Minibinder substitutions against a DUF7606 domain-containing protein

The target was a DUF7606 domain-containing protein from Gammaproteobacteria, possibly just one domain of the full chain. The binding site lay mostly on its loops, with some contribution from strands, and was covered by an 89-residue minibinder.

Target sequence: MDESTVVRKAVNYNCGHGQRLKVTYGFNKQGLPTYAQAYLSGKTRFMPINLYLSDMVGTTFGDDNNFSLHTAGITSKKYRADIQVQSPSSEIIYKSCSAR

Starting binder: SDEEIEELIRRKFFQFKPGPGPIILPSGKPPTEEDFLKLFSKAAKERKASAEVLERAYEKLAKEVEDDKYQKLGLKALKELIERVRRSQ

A model of the two together, with the target as the first chain:
């Protein structure tokens, strides 16, 4: 069992088209993100960190074949950046989400 | 900058562990040395990292690592990358 995640942080968002979303983020002991989890399309979806698509300025969880969440370069101390969520078909299903 | 490259390598190094749930790599398996090598190679190529910058990143990480099998694989992969970059310069 992987034990890299040491803390979880939840954020509630107001999104475009009157949508709301709650996302839970995992962070490791270096304060770096490990996953995002949210209720999407009728089910709780787990989106692991995507190290190929993430860098210093942008964090992506998930991938093109699954749900994905895109945001700024977040850390355990600064994780309330705007987000966007895409479906497995790459359709944007939550857009312009700001932390409330 | 050289400092940004070093930090990027450090982030990839420490984030390259399975979190709760599925493995985060296309392989669907725990990280291997080859997986680390691919990840570091991509980062180094995109930023045109010199062998010197990669060596500094390696040295800093070597002082920080714990007795962890994935971290040992990551160090081994980074050392291999440094050798490849030096041969190509």
């Amino acid at each position: 069992m992987d034990e890299s995640t040491v803390v979880r942080k939840a954020v509630n968002y107001n999104c475009g088209h009157g949508q709301r979303l709650k996302v839970t983020y995992g962070f490791n002991k270096q304060g770096l993100p490990t996953y995002a989890q949210a209720y999407l399309s009728g089910k709780t979806r787990f989106m692991p960190i995507n190290l190929y698509l993430s860098d210093m300025v942008g964090t992506t969880f998930g991938d093109d074949n699954n749900f994905s969440l895109h945001t700024a370069g977040i850390t355990s101390k600064k994780y309330r950046a705007d987000i966007q969520v895409q479906s497995p078909s790459s359709e944007i299903i939550y857009k312009s989400c700001s932390a409330r | 900058s050289d400092e940004e490259i070093e930090e990027l390598i450090r982030r990839k190094f420490f984030q390259f562990k399975p979190g709760p749930g599925p493995i985060i790599l296309p392989s669907g398996k725990p990280p291997t040395e080859e997986d680390f090598l691919k990840l570091f190679s991509k980062a180094a190529k995109e930023r045109k990292a010199s062998a010197e910058v990669l060596e500094r990143a390696y040295e800093k990480l070597a002082k920080e690592v714990e007795d962890d099998k994935y971290q040992k694989l990551g160090l081994k992969a980074l050392k291999e990358l440094i050798e490849r970059v030096r041969r190509s310069q």

All structures and outcomes were computed rather than measured, with each effect obtained by comparing predicted interfaces. Every substitution was made in the binder, on the best design up to that point, called the parent.

At the start, the binder's first helix lay against the target's Leu32, Leu51, Asp55 and Met56. The following loop reached the target's Ser4, Tyr35 and Phe46, and the second helix rested on the target's Leu51 and Tyr52.

1. Here K17Q and P20L raised predicted binding. The binder's Lys17 had rested against the target's Ser4, which Gln17 only grazed. Leu20 met the target's Asp2, whereas the proline had lain on the target's Tyr35 and Phe46. The binder's Ile24 also gained the target's Asn50, while its Pro22 left Phe46. Removing a proline may have let the loop settle differently, though neither substitution was tested alone. This design became the parent.

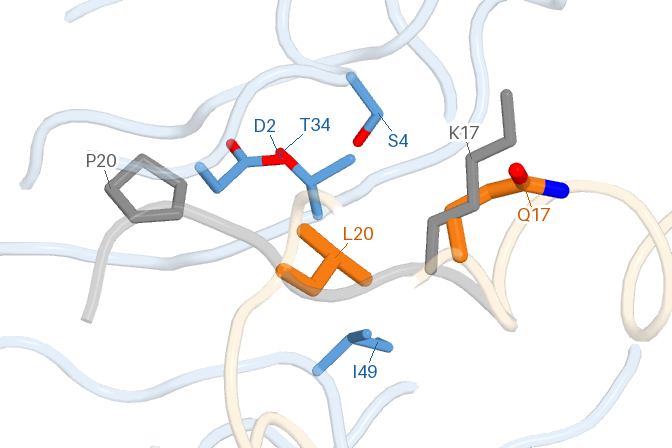
P20L and K17Q near the target's Asp2, Ser4, Thr34 and Ile49, with old side chains in gray, new ones in orange and target residues in blue. In every panel, a dashed line is a polar contact in that particular model; only those that persist from model to model count as bonds in the text.

2. Against the target, the Q15M and L20H variant was predicted to perform far worse than the parent, and no reliable pose emerged. The binder's Gln15 had nestled against the target's Leu32 and Leu51 while hydrogen bonding to the backbone of Pro33. Methionine offers similar bulk but no amide, so losing that bond was a plausible cause, although His20 could also have contributed. The parent stayed.

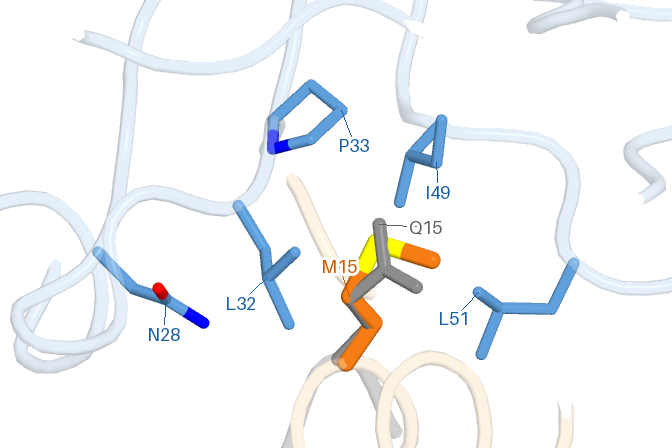
Q15M beside the target's Leu32, Pro33 and Leu51.

3. In the presence of L8I, F14N, L20H and R47M, modelled binding appeared greatly diminished, with no trustworthy placement of the binder. In the parent, Leu8 had touched the target's Asp55 and Met56, and Phe14 had lain on the target's Gln30 with a backbone hydrogen bond to Asn28. Asparagine removed that broad aromatic surface, but four simultaneous changes left the cause open. None was kept.

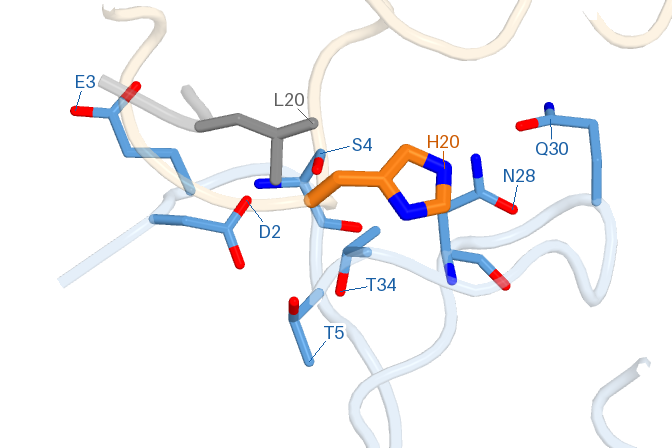
L20H, overlaid on the parent's pose, near the target's Asp2, Ser4 and Thr34.

4. The F14L and D35L variant had much weaker predicted binding than the parent and could not be placed with confidence. The binder's Asp35 had only brushed the target's Tyr52, making Phe14 the likelier loss. Leucine is still hydrophobic, but may have been a poor replacement for a flat ring against the target's Gln30. The parent was retained.

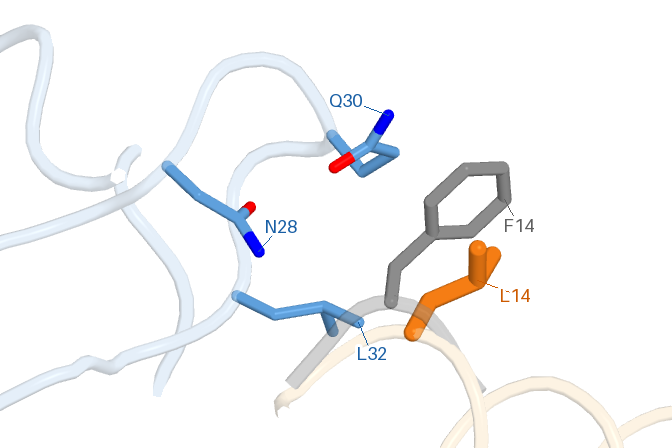
F14L next to the target's Asn28, Gln30 and Leu32.

5. The computed effect of E7D and L8V on binding was a large reduction, again without a dependable pose. The binder's Glu7 and Leu8 had both reached the target's Met56, and Leu8 also met Asp55. Each replacement is shorter and less favorable in a helix, so lost reach or a less stable first helix could have been responsible. Both were dropped.

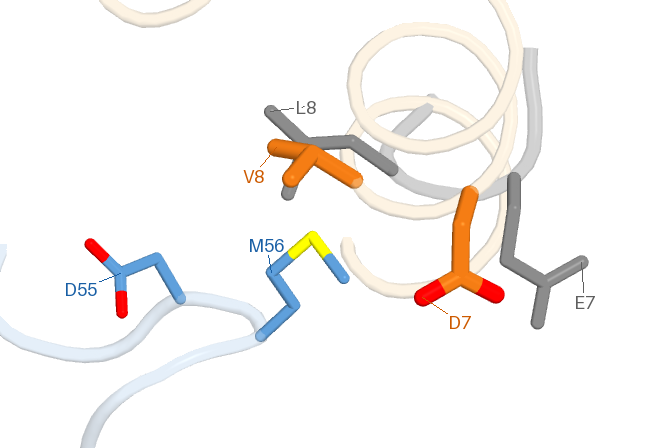
L8V and E7D by the target's Asp55 and Met56.

6. Here G21I and K42F strengthened predicted binding. The binder's Phe42 lay against the target's Tyr52, as the lysine had, and a ring probably suited that aromatic partner better than a flexible, charged chain. Ile21 made no lasting contact, though replacing glycine may have stiffened the loop. The gain came despite the binder's Leu20 and Ile24 leaving the target's Asp2 and Asn50, respectively. Both substitutions were carried forward.

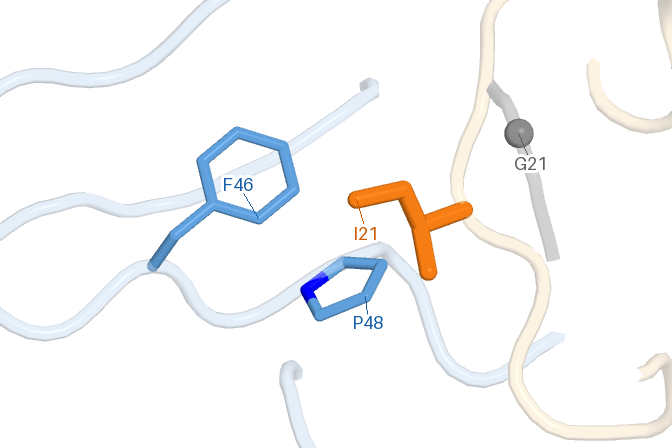
G21I near the target's Phe46 and Pro48.

7. The I23L, K38R, L39K and E64M variant fared far worse than the parent in the prediction, yielding no convincing complex. The binder's Ile23 had contacted the target's Pro48, Asn50, Gly62 and Asp63, and its Leu39 had covered the target's Leu51 and Tyr52. The other two positions were marginal. A charge on that hydrophobic patch was an obvious suspect, as was the altered branching at position 23. The parent stood.

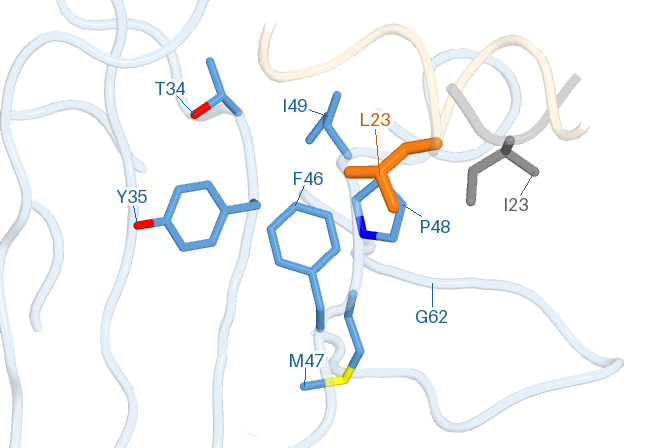
I23L, overlaid on the parent's pose, near the target's Pro48, Ile49 and Gly62.

8. With F16V and I21L present, predicted binding appeared sharply diminished. The binder's Phe16 had rested on the target's Leu51, which the shorter valine scarcely reached. Position 21 had no persistent contact either way, and Gln17 settling onto the target's Ser4 did not compensate. Poorer coverage of Leu51 seemed the likeliest explanation, and the design was discarded.

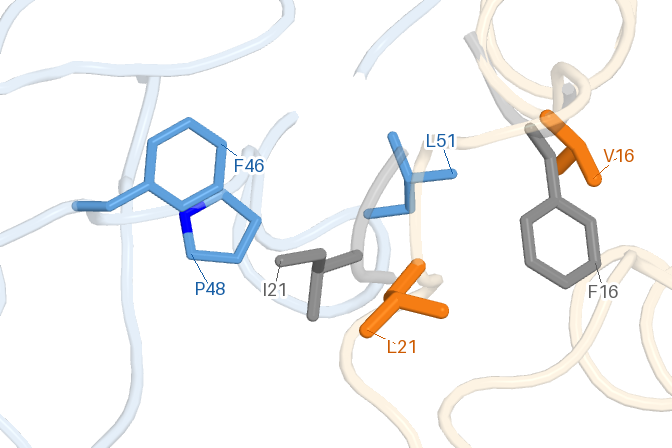
F16V and I21L with the target's Phe46, Pro48 and Leu51.

9. For the F16M and A43V variant, modelled binding was stronger than the parent's. The binder's Met16 kept the contact with the target's Leu51, suggesting that nonpolar reach mattered here more than aromaticity. Val43, like the alanine, stayed off the target, so any contribution was probably indirect. The binder's Gln17 and Leu20 also gained contacts with the target's Ser4 and Asp2, respectively. This became the new parent.

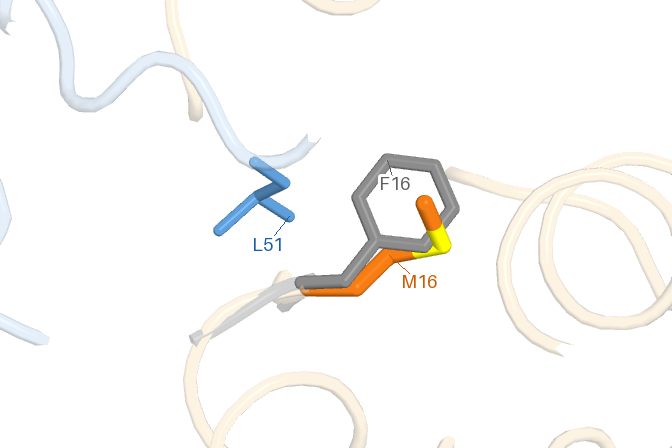
F16M beside the target's Leu51.

10. The predicted effect of K12I and L39I was a reduction in binding. The binder's Lys12 had lain along the target's Leu51 and hydrogen bonded to the backbones of Leu51 and Ser54. Isoleucine cannot form those side-chain bonds and only skimmed Leu51. Ile39 still covered the target's Leu51 and Tyr52 but lost a backbone hydrogen bond to Tyr52. The missing bonds probably explained the decline, and the parent stayed.

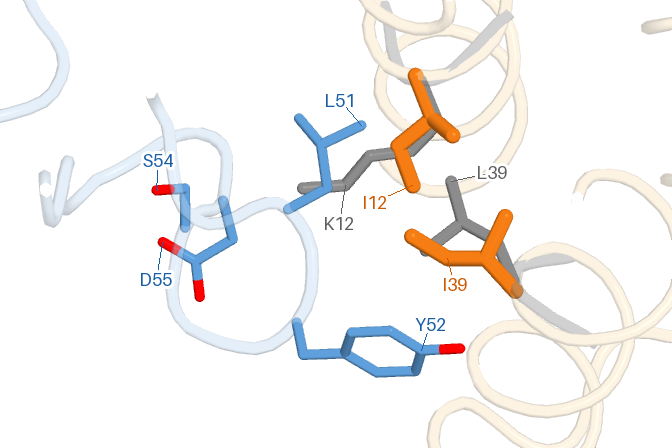
L39I and K12I facing the target's Leu51, Tyr52 and Ser54.

11. Here M16D and I23T greatly lowered predicted binding. The binder's Asp16 still touched the target's Leu51, but a carboxylate pays heavily for giving up water beside a hydrocarbon side chain. Thr23 lost the contact that isoleucine had made with the target's Pro48. Either loss of nonpolar surface could have hurt, and neither substitution was kept.

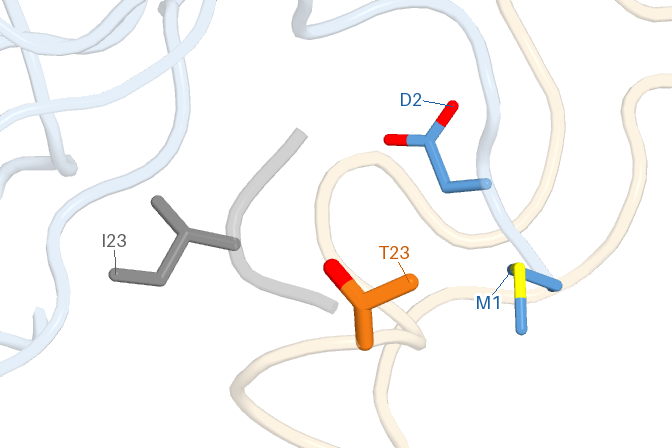
I23T, with the parent overlaid on the new pose, near the target's Met1 and Asp2.

12. Against the target, the L20Y and I21V variant was predicted to perform on par with the parent. The binder's Tyr20 kept the target's Asp2 and spread onto Met1, Tyr35 and Phe46, while Val21 lost the contact with Phe46 that Ile21 had by then acquired. The changes may have offset each other, or the added contacts may have been worth little. The parent was unchanged.

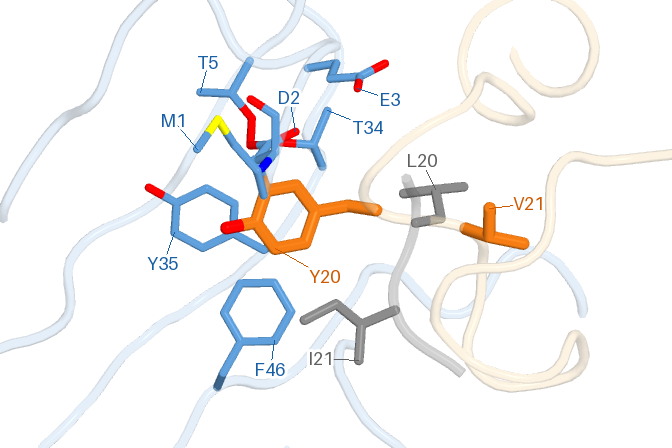
L20Y and I21V among the target's Met1, Asp2, Tyr35 and Phe46.

13. In the presence of F42Y and R47M, modelled binding appeared essentially unaffected. The binder's Tyr42 preserved a ring against the target's Tyr52. Met47 gave up the arginine's salt bridge to the target's Asp55, suggesting that this pairing was not essential. Elsewhere, the binder's Leu8 gained the target's Met56, and its Leu20 left Asp2. The parent was kept.

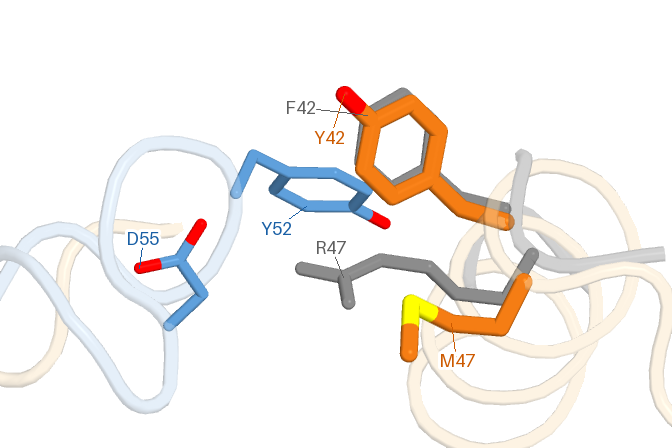
F42Y and R47M by the target's Tyr52 and Asp55.

14. Predicted binding of the Q15K and L20F variant was far weaker than the parent's, with no credible pose. Phe20 replaced a leucine that had touched the target's Asp2, but the similar tyrosine had been tolerated in design 12. Suspicion therefore fell on Lys15, which would have put a charge between the target's Leu32 and Leu51 in place of the amide bonded to Pro33. The design was set aside.

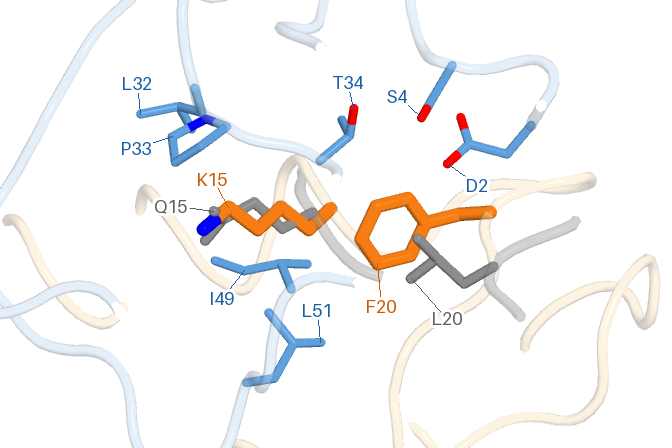
Q15K and L20F near the target's Asp2, Leu32, Pro33 and Leu51.

15. The computed effect of K29R and E46K on binding was an improvement. Neither binder position touched the target consistently before or after, so the contacts did not explain the result. Both substitutions passed into the next parent.

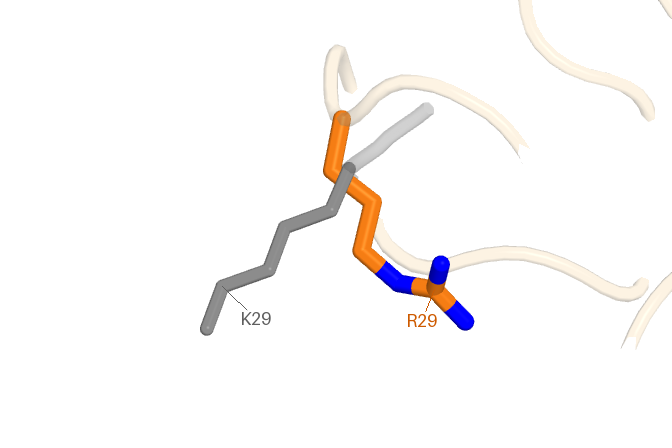
K29R in the binder, with no target residue close enough to be drawn.

16. Here L8I, Q17D, P18S and E66A lowered predicted binding, and the pose shifted. The binder's Ile8 moved from the target's Asp55 to Met56, Asp17 lost the target's Ser4, and Ala66 gave up a faint contact with the target's Lys29. Ser18 formed a hydrogen bond to the target's Asn28, and the binder's Leu20 and Ile21 found the target's Met1 and Tyr35, respectively. These new contacts apparently did not repay the rearrangement, so the parent stayed.

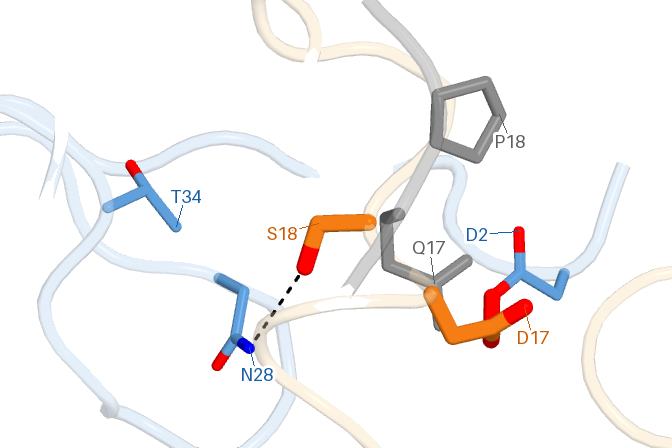
P18S and Q17D, with the parent overlaid on the new pose, near the target's Asp2, Asn28 and Thr34.

17. The R10S and R56K variant was predicted to perform worse than the parent. The binder's Arg10 had only just reached the target's Gln30, a contact serine lost, and binder position 56 stayed off the interface. So small a contact change explained little, although serine may have weakened the first helix. Neither substitution was retained.

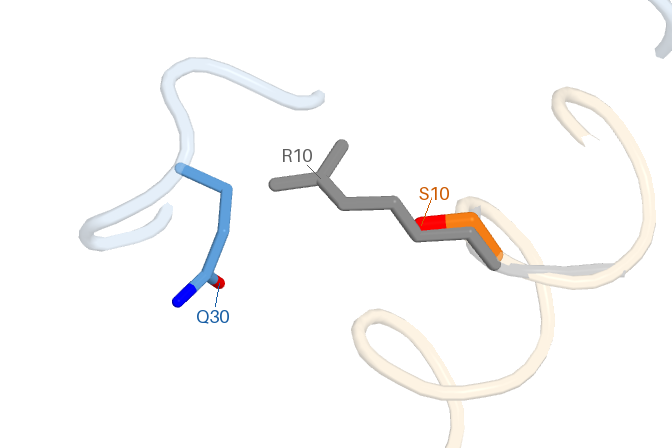
R10S near the target's Gln30.

18. With I24D, L25A, P26E and K76E present, modelled binding appeared enhanced. The binder's Asp24 gave up the isoleucine's contact with the target's Tyr52, but Pro22 moved onto that ring. Ala25 newly met the target's Pro48, and the binder's Leu20 gained the target's Ile49. Neither new glutamate engaged the target, and the binder's Leu39 lost its backbone bond to Tyr52. The loop seemed to have repacked favorably, though no single substitution could be credited. All four were carried forward.

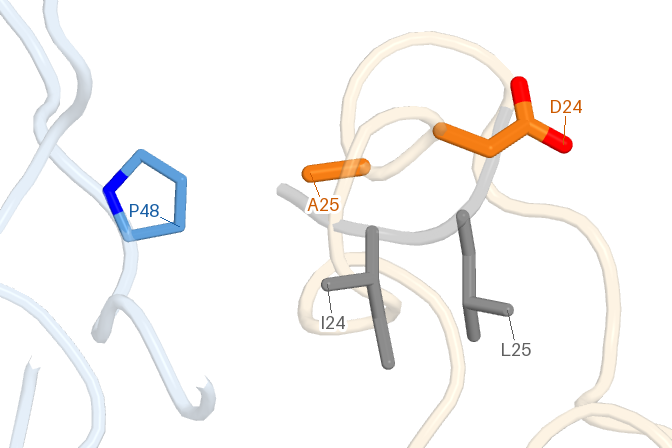
L25A and I24D, with the parent overlaid on the new pose, near the target's Pro48.

19. For the F14W and L39E variant, predicted binding was much weaker than the parent's, and the binder found no reliable position. Tryptophan enlarged the ring that had lain on the target's Gln30, while glutamate put a charge where leucine had covered the target's Leu51 and Tyr52. Either could have disrupted the fit, and the parent stood.

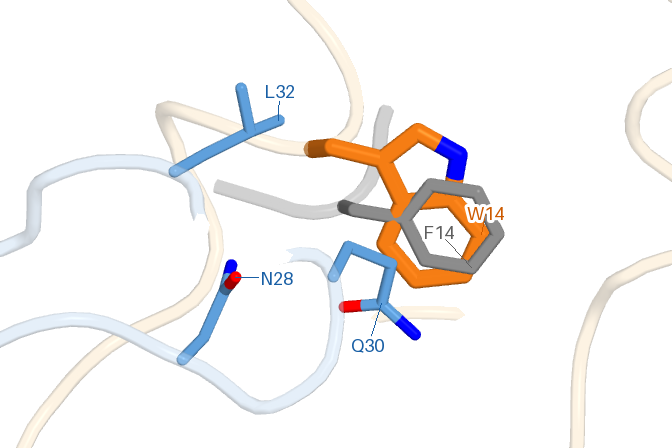
F14W beside the target's Asn28, Gln30 and Leu32.

The best design overall was design 18, which had a confidently modelled interface and far better predicted binding than the start. It carried F16M, K17Q, P20L, G21I, I24D, L25A, P26E, K29R, K42F, A43V, E46K and K76E.

Final binder: SDEEIEELIRRKFFQMQPGLIPIDAESGRPPTEEDFLKLFSFVAKKRKASAEVLERAYEKLAKEVEDDKYQKLGLEALKELIERVRRSQ

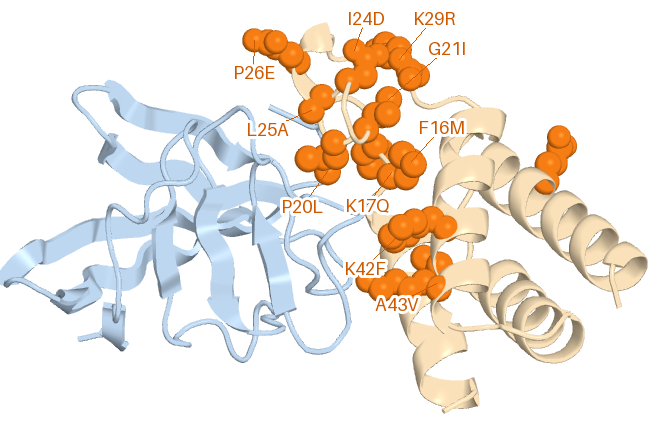
The whole final complex, with the target in pale blue, the binder in pale orange and side chains that differ from the start as orange spheres.

Every design combined substitutions, so the preferences at individual positions were inferences. Above all, the predictions favored nonpolar cover for the target's Leu51 and Tyr52: a long hydrophobic side chain such as methionine at binder position 16, leucine at 39 and an aromatic ring at 42. They also favored keeping the first helix as it began. There, the binder's Lys12 and Gln15 hydrogen bonded to the target's backbone, Phe14 lay on the target's Gln30, and Glu7, Leu8 and Arg11 covered the target's Leu32, Asp55 and Met56.

The binder's loop allowed more variation, with the best model placing Leu20, Pro22 and Ala25 along the target's surface from Pro48 to Tyr52. The salt bridge from the binder's Arg47 to the target's Asp55 looked dispensable. The predictions disfavored designs with a charge at binder position 16 or 39, a short side chain at 16, shortened residues at 7 and 8, or the tested replacements for Lys12, Phe14, Gln15 and Ile23.